Researcher: The target is a bacterial addiction module toxin of the RelE/StbE family. The site mixes hydrophobic side chains with charged ones, so a binder faces the problem of covering greasy surface without stranding charges away from water.

The target sequence is: MRRIKVRKSFEKDLKRIKKSGKFDLDKLYKVISKLANGDSLDEKYKDHKLKGNYEGYRECHISPDWLLIYEINDNELVLILNRTGSHSDLF

The starting minibinder, 66 residues long, is: SPMEKFLRHMDAGPNLPVEEIVDRYIRPFETEEDEDNLEAFRFFLRFYVEKRPDLADHPVVKKLLQ

Predicted complex (target, then binder):
Amino acid sequence: MRRIKVRKSFEKDLKRIKKSGKFDLDKLYKVISKLANGDSLDEKYKDHKLKGNYEGYRECHISPDWLLIYEINDNELVLILNRTGSHSDLF
Amino acid sequence: SPMEKFLRHMDAGPNLPVEEIVDRYIRPFETEEDEDNLEAFRFFLRFYVEKRPDLADHPVVKKLLQ
Repeated sequence: MRRIKVRKSFEKDLKRIKKSGKFDLDKLYKVISKLANGDSLDEKYKDHKLKGNYEGYRECHISPDWLLIYEINDNELVLILNRTGSHSDLF
Repeated sequence: SPMEKFLRHMDAGPNLPVEEIVDRYIRPFETEEDEDNLEAFRFFLRFYVEKRPDLADHPVVKKLLQ
């Protein structure tokens, strides 16, 4: 299982999402658990690499308008949680 | 690993008494030496306590979340 590193930006995003009351956080925890275990994500999560200014980051969809931005460092076996929220909140 | 067991329990685990949850899934982090792992565990533990408020007053949980 990968070690999990939580960025301050992710903590801030999650506080905002929790305050809104619109999001089922159990869905987020399930995806994070899959990524930490190295499990494959189903196609519905649309997991992919980001480009340009976001080179080195990955993105997946917790639900249709709920994104998780993360990094994998396989040399150190680390999952880094960077950002989460709607597309408009993150971009 | 202790983190894997905790996350699986948090996701789909049975509804257990407080002391059993603490002993099986939380107490192992009292000796965690990797600060990044401990910080990540604290992050998830805060969310789990929101689902299980009866954990909030347990001495081990209070110590880990200080």

Modeller: The structures and effects discussed here are predictions from a structural model, plausible but unverified by measurement. Each round compares one mutation with the incumbent, the best design so far.

Researcher: What happens on changing the binder's Phe43 to Pro, in helix 3?

Modeller: It is predicted to destabilize the complex, so the starting design stays. Neither version can be placed reliably on the target, which leaves no contacts to compare. Proline lacks the backbone NH that a helix uses for hydrogen bonding, so it may disturb helix 3.

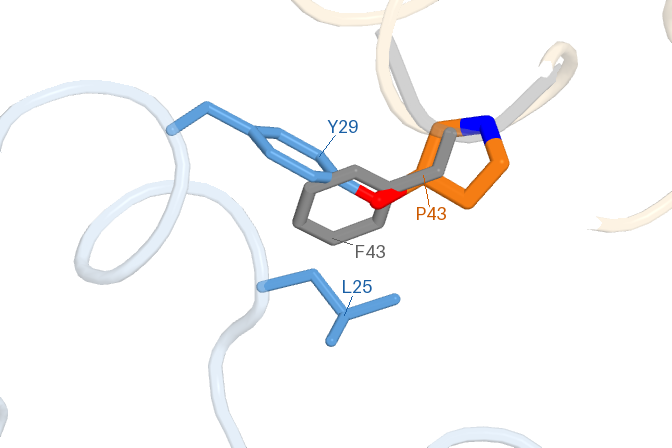
Phe43 to Pro near target Leu25 and Tyr29, with the old binder laid onto the new pose, the old side chain gray, the new one orange and target residues blue. Each close-up shows one of several predicted models, with close polar atoms joined by dashes; the text counts only contacts that most of the models share.

Researcher: And Asp11 to Ala, in the binder's helix 1?

Modeller: That is predicted to stabilize the complex greatly, and Ala11 is carried forward. The binder goes from an uncertain placement to a defined one, with Ala11 against target Asp26, Tyr29 and Lys30. An aspartate here would probably be repelled by Asp26 and be costly to bury, whereas a methyl group can sit close without either penalty.

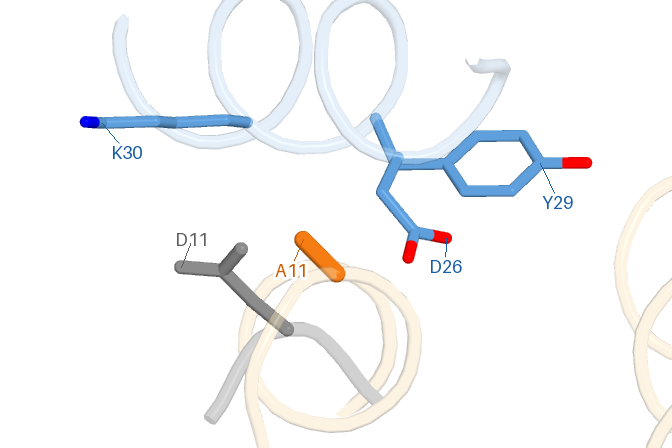
Asp11 to Ala, with target Asp26, Tyr29 and Lys30.

Researcher: How does Asp36 to Ser, in helix 3, compare with this incumbent?

Modeller: The prediction is a less stable complex, so Asp36 remains. Both side chains rest against target Lys5, and the contacts alone don't explain the difference. Perhaps the negative charge is useful near that lysine even without a salt bridge.

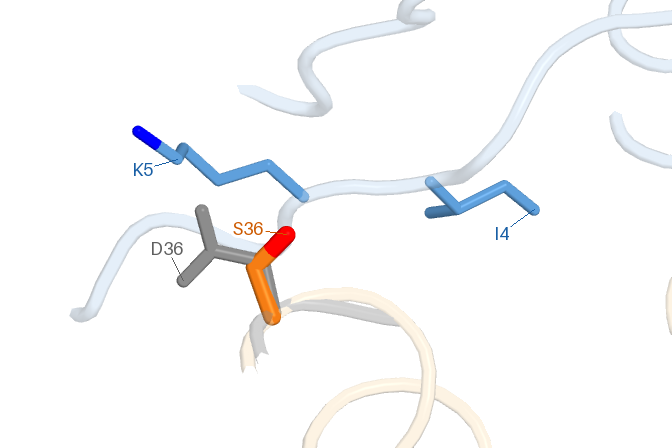
Asp36 to Ser, beside target Ile4 and Lys5.

Researcher: What about taking the binder's Ala11 to Ile?

Modeller: Strong destabilization is predicted, and alanine stays. Isoleucine still meets target Tyr29 and Lys30 but loses Asp26. Elsewhere, binder Leu7 comes off target Ile32 and Ser33, and binder Asn37 off target Arg3. New contacts, from binder Met3 and Glu4 to target Met1 and from binder Phe44 to target Ile4, don't compensate. The branched side chain seems too bulky for this spot, shifting the binder as a whole.

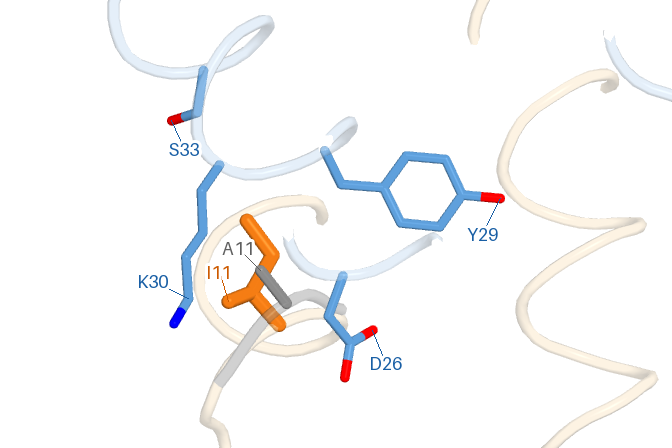
Ala11 to Ile, with target Asp26, Tyr29, Lys30 and Ser33.

Researcher: What does Arg8 to Leu do in helix 1?

Modeller: It leaves predicted stability about the same, and the incumbent keeps Arg8. Arginine only grazes target Ser33, while leucine settles against it, but binder Ala11 loses its contact with target Tyr29. The gain and the loss may cancel.

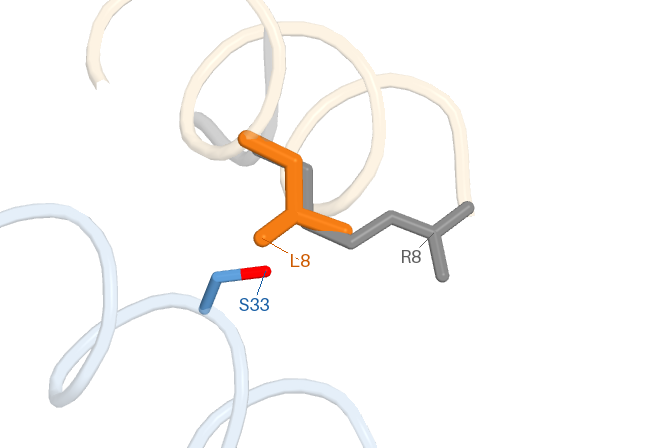
Arg8 to Leu, next to target Ser33.

Researcher: And Lys51 to Thr, in the binder's helix 3?

Modeller: This mutation is predicted to destabilize the complex severely, so Lys51 is retained. The lysine forms a salt bridge with target Asp26, and with threonine the binder has no dependable placement. A short, neutral side chain cannot replace that ion pair, and threonine's weaker preference for helices may add to the cost.

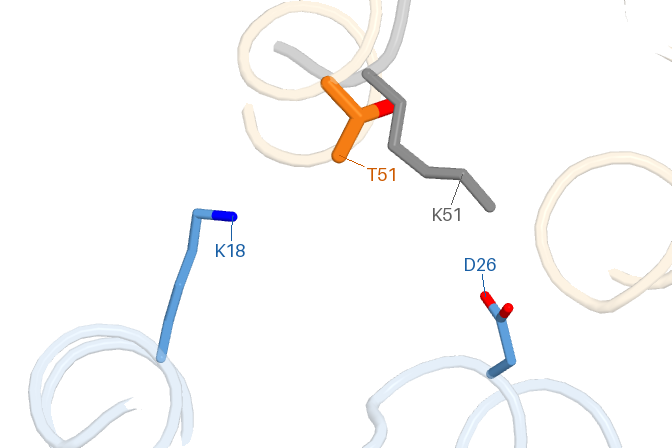
Lys51 to Thr, with target Lys18 and Asp26.

Researcher: One turn back along that helix, what comes of Phe47 to Lys?

Modeller: The complex is predicted to be far less stable, and the mutation is dropped. Phe47 lies against target Leu14, Lys18 and Leu25, whereas the lysine variant finds no clear binding position. It presumably suffers from bringing a positive charge to a pair of leucines, close to a target lysine of the same charge.

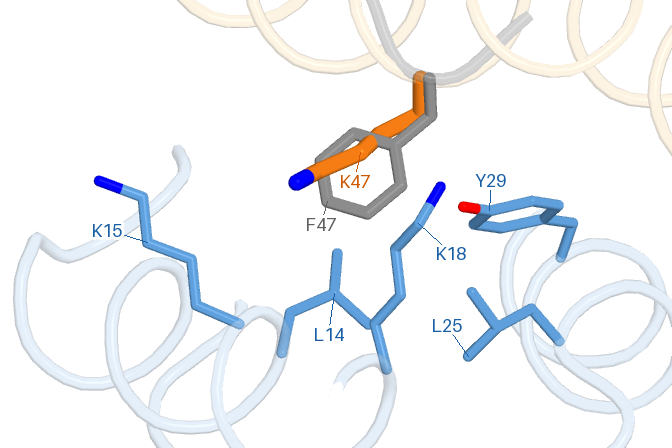
Phe47 to Lys, among target Leu14, Lys15, Lys18, Leu25 and Tyr29.

Researcher: How does the binder fare with Leu7 to Ala, in helix 1?

Modeller: A large loss of stability is predicted, so Leu7 stays. The leucine covers target Ile32 and Ser33, and without it the model cannot settle on a pose. Alanine suits a helix well, which suggests that the cost comes from the missing hydrophobic bulk.

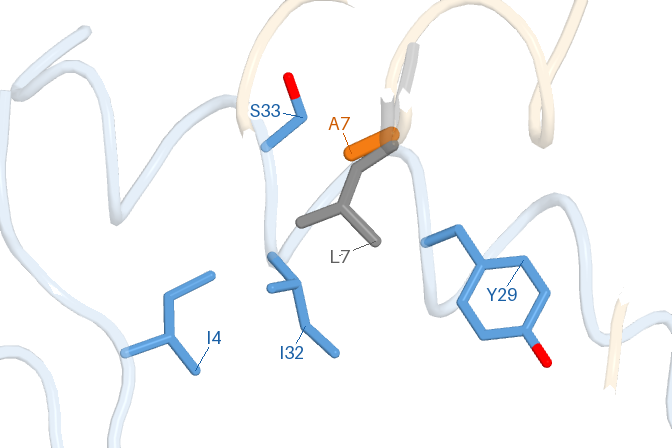
Leu7 to Ala, with target Ile4, Tyr29, Ile32 and Ser33.

Researcher: What about the binder's Phe47 to Trp?

Modeller: Tryptophan is predicted to destabilize the complex sharply, and the incumbent stands. Phenylalanine's fit against target Leu14, Lys18 and Leu25 gives way to an unreliable pose. Being aromatic is apparently not enough, and the fused rings may be too large for the space.

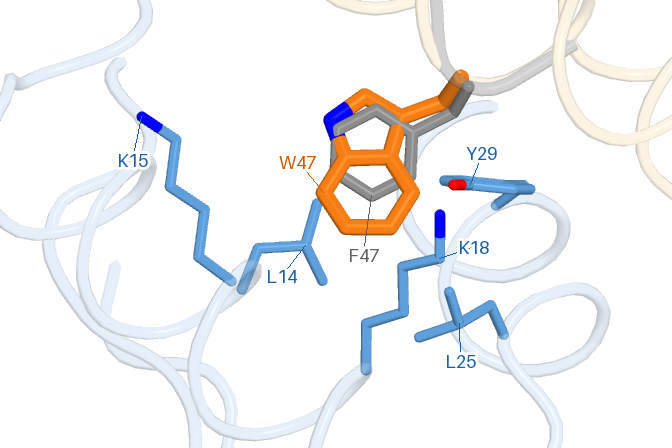
Phe47 to Trp, among target Leu14, Lys15, Lys18, Leu25 and Tyr29.

Researcher: And Phe44 to Tyr, also in helix 3?

Modeller: The model predicts heavy destabilization, so Phe44 is kept. Its ring nestles among target Tyr29, Ile32 and Leu81, while the tyrosine variant cannot be positioned with confidence. Tyrosine adds only a hydroxyl, but in such a hydrophobic setting that group probably lacks either room or a hydrogen-bond partner.

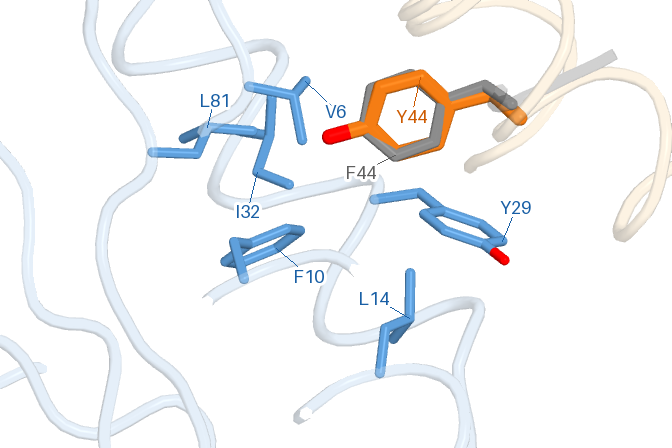
Phe44 to Tyr, with target Val6, Phe10, Leu14, Tyr29, Ile32 and Leu81.

Researcher: What follows from Asn37 to Asp, near the start of that helix?

Modeller: It is predicted to destabilize the complex greatly, and Asn37 remains. Asparagine lies against target Arg3 and hydrogen-bonds to the backbone of target Ile4. Aspartate stays against Arg3 and adds a salt bridge to it, and binder Asp36 gains one with target Lys5, but the hydrogen bond disappears. Binder Ala11, Asp34 and Ala40 also lose their packing with target Asp26, Arg3 and Ile4, respectively. An amide can donate a hydrogen bond and a carboxylate cannot, so asparagine may align the binder in a way the added ion pairs do not.

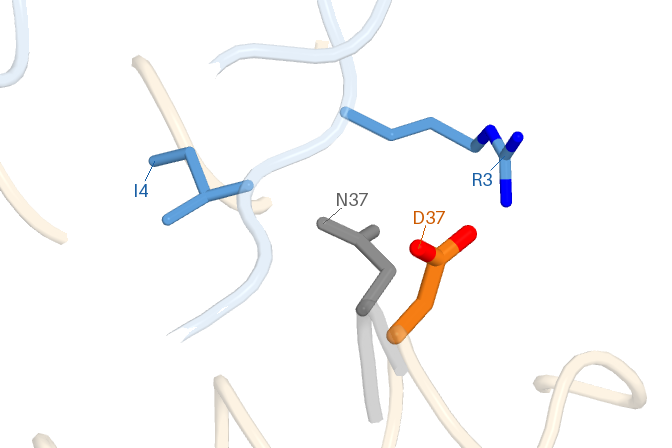
Asn37 to Asp, beside target Arg3 and Ile4.

Researcher: Back in helix 1, what does Arg8 to Phe give?

Modeller: That is predicted to stabilize the complex, and Phe8 joins Ala11 in the incumbent. Like arginine, it only brushes target Ser33, so its own contacts don't account for the gain. Binder Phe44 now reaches target Phe10, however. The ring may act indirectly, adjusting how the binder's helices sit in a way that leucine does not.

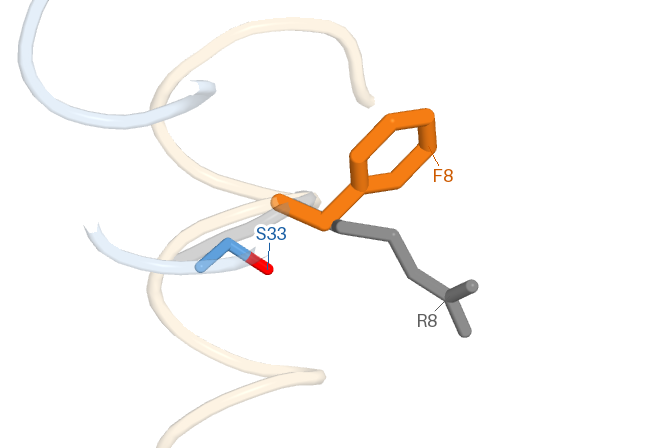
Arg8 to Phe, next to target Ser33.

Researcher: On that background, how does the binder's Phe47 to Leu do?

Modeller: Destabilization is predicted, so Phe47 stays. In this incumbent the ring spans target Leu14, Lys15, Lys18 and Leu25. Leucine keeps only Lys18 of those and picks up target Tyr29, while binder Phe44 loses target Phe10. It is hydrophobic, but seems too small to cover the same patch.

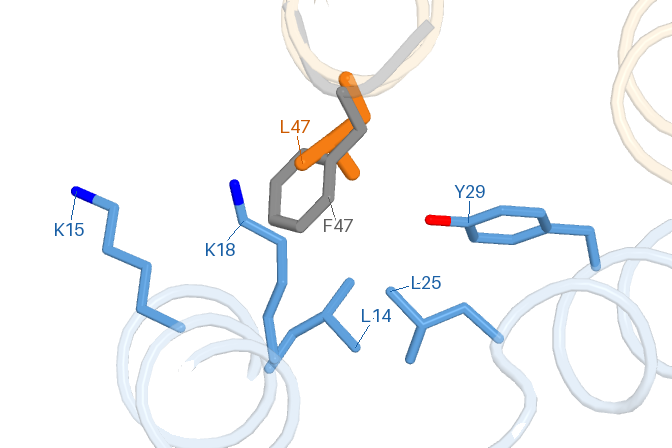
Phe47 to Leu, among target Leu14, Lys15, Lys18, Leu25 and Tyr29.

Researcher: And Phe47 to Ile?

Modeller: Isoleucine is predicted to destabilize the complex strongly and is not adopted. The ring's broad contact dwindles to glancing touches on target Leu14, Lys18 and Tyr29, and binder Phe44 again parts from target Phe10. Branching next to the backbone probably makes it a poorer fit than leucine. Together with lysine and tryptophan, this suggests that the patch selects for phenylalanine's size and shape as well as its hydrophobicity.

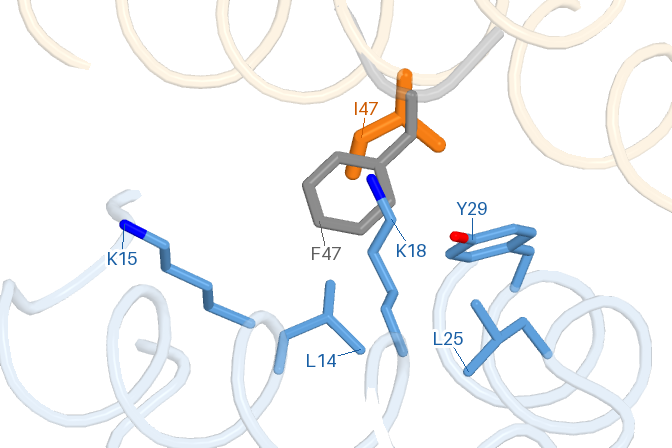
Phe47 to Ile, among target Leu14, Lys15, Lys18, Leu25 and Tyr29.

Researcher: What is the effect of Glu4 to Gln, in the binder's helix 1?

Modeller: Predicted stability is essentially unchanged, so the incumbent holds. Glutamate has a backbone hydrogen bond to target Ser33 and leans on target Asn37. Glutamine keeps both and adds packing and further hydrogen bonding with Ser33. Meanwhile, the backbone-to-backbone hydrogen bond between binder Asn37 and target Ile4 is lost, which may offset the local gain.

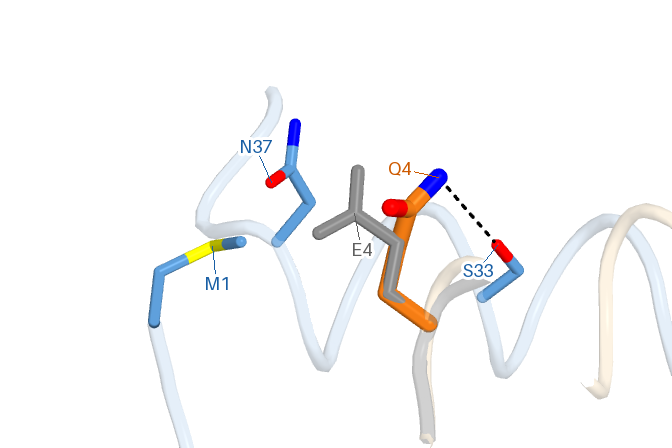
Glu4 to Gln, with target Met1, Ser33 and Asn37.

Researcher: How about Leu7 to Ile, in the same helix?

Modeller: A much less stable complex is predicted, and leucine is retained. Isoleucine keeps target Ser33 but trades Ile32 for Tyr29. Binder Asn37 loses its backbone pairing with target Ile4, and binder Phe44 and Phe47 lose target Phe10 and Lys15, respectively. The two side chains are isomers, so shape is the likely cause. With the alanine result, this implies that position 7 needs to reach Ile32.

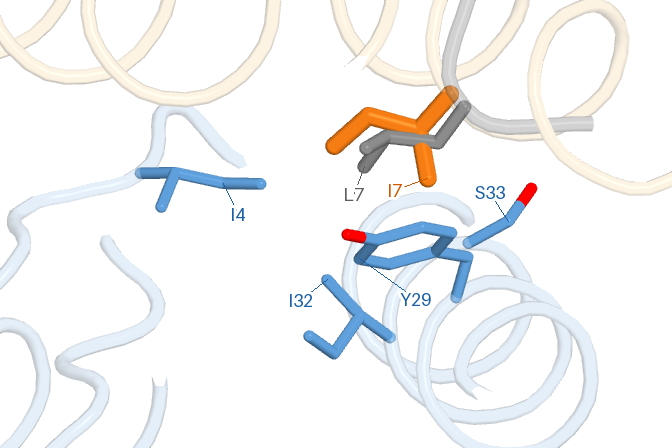
Leu7 to Ile, with target Ile4, Tyr29, Ile32 and Ser33.

Researcher: What happens with the binder's Glu4 to Val?

Modeller: Valine is predicted to stabilize the complex and becomes part of the incumbent. It preserves the backbone hydrogen bond to target Ser33 and the contact with target Asn37, and also meets target Ala36. A compact nonpolar group plausibly suits that alanine's methyl. Removing the charge seems insufficient alone, since glutamine does that too.

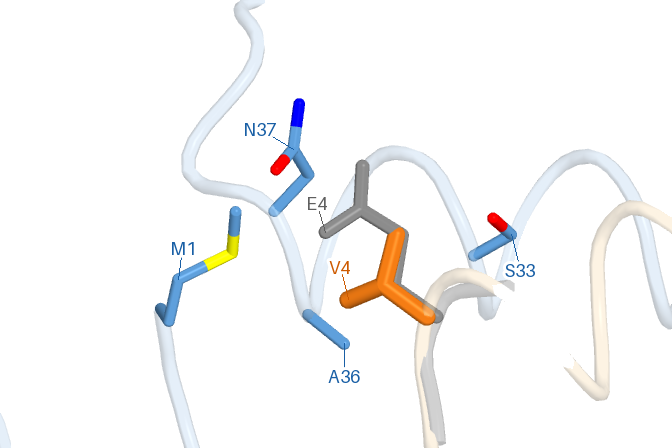
Glu4 to Val, with target Met1, Ser33, Ala36 and Asn37.

Researcher: And Glu50 to Asp, in helix 3?

Modeller: The mutation is predicted to be roughly neutral, so Glu50 stays. Both residues form a salt bridge with target Lys18, and aspartate also presses against it. The pairing appears to tolerate either side-chain length.

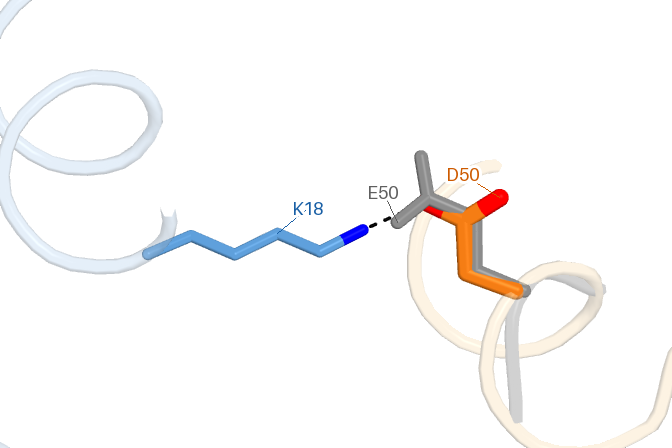
Glu50 to Asp, beside target Lys18.

Researcher: What does Asp34 to Asn do, in the binder loop before helix 3?

Modeller: It is predicted neither to stabilize nor to destabilize the complex appreciably, and Asp34 is kept. Asparagine still lies against target Arg3 but gives up the salt bridge. That ion pair may contribute little, as is common where water competes for the charges.

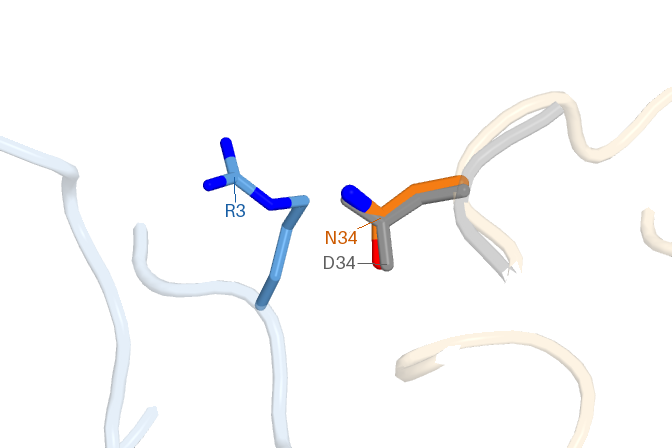
Asp34 to Asn, beside target Arg3.

Researcher: Which design comes out best overall?

Modeller: The one combining Asp11 to Ala, Arg8 to Phe and Glu4 to Val. It is predicted to form a far more stable complex than the starting design, with a confidently modelled interface.

Its sequence is: SPMVKFLFHMAAGPNLPVEEIVDRYIRPFETEEDEDNLEAFRFFLRFYVEKRPDLADHPVVKKLLQ

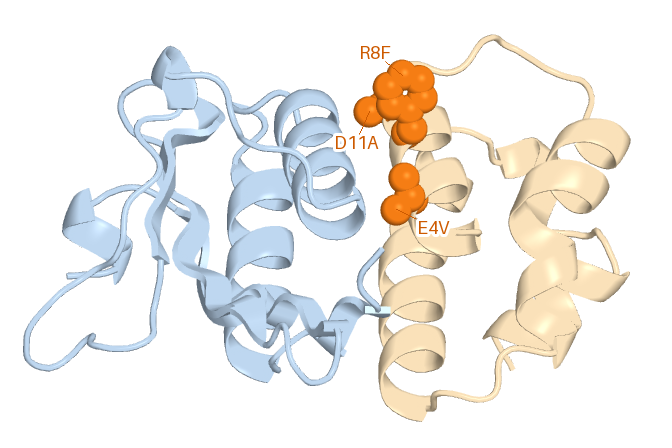
The whole final complex, with the target pale blue, the binder pale orange and the changed side chains Val4, Phe8 and Ala11 as orange spheres.

Researcher: So what does this target want from a binder?

Modeller: The predictions favor a hydrophobic core built on the phenylalanines of binder helix 3. Phe43 covers target Val6, Phe10, Glu11 and Leu14. Phe44 fits among target Phe10, Tyr29, Ile32 and Leu81, and Phe47 spans target Leu14, Lys15, Lys18 and Leu25. Proline at 43, a hydroxyl at 44, and charged, larger or aliphatic replacements at 47 are all disfavored.

On binder helix 1, the predictions favor closely matched sizes: valine at 4 beside target Ala36, leucine rather than alanine or isoleucine at 7 to reach target Ile32, and alanine at 11, avoiding acid or bulk next to target Asp26. Phenylalanine is preferred at 8, though it scarcely meets the target.

Around that core, they favor binder Lys51 paired with target Asp26, binder Asn37 hydrogen-bonded to the backbone of target Ile4, and binder Asp36 near target Lys5. Binder position 50 accepts either acid, and 34 accepts aspartate or asparagine. What they advise against is giving up close packing or the hydrogen bond to the target's backbone in exchange for extra salt bridges.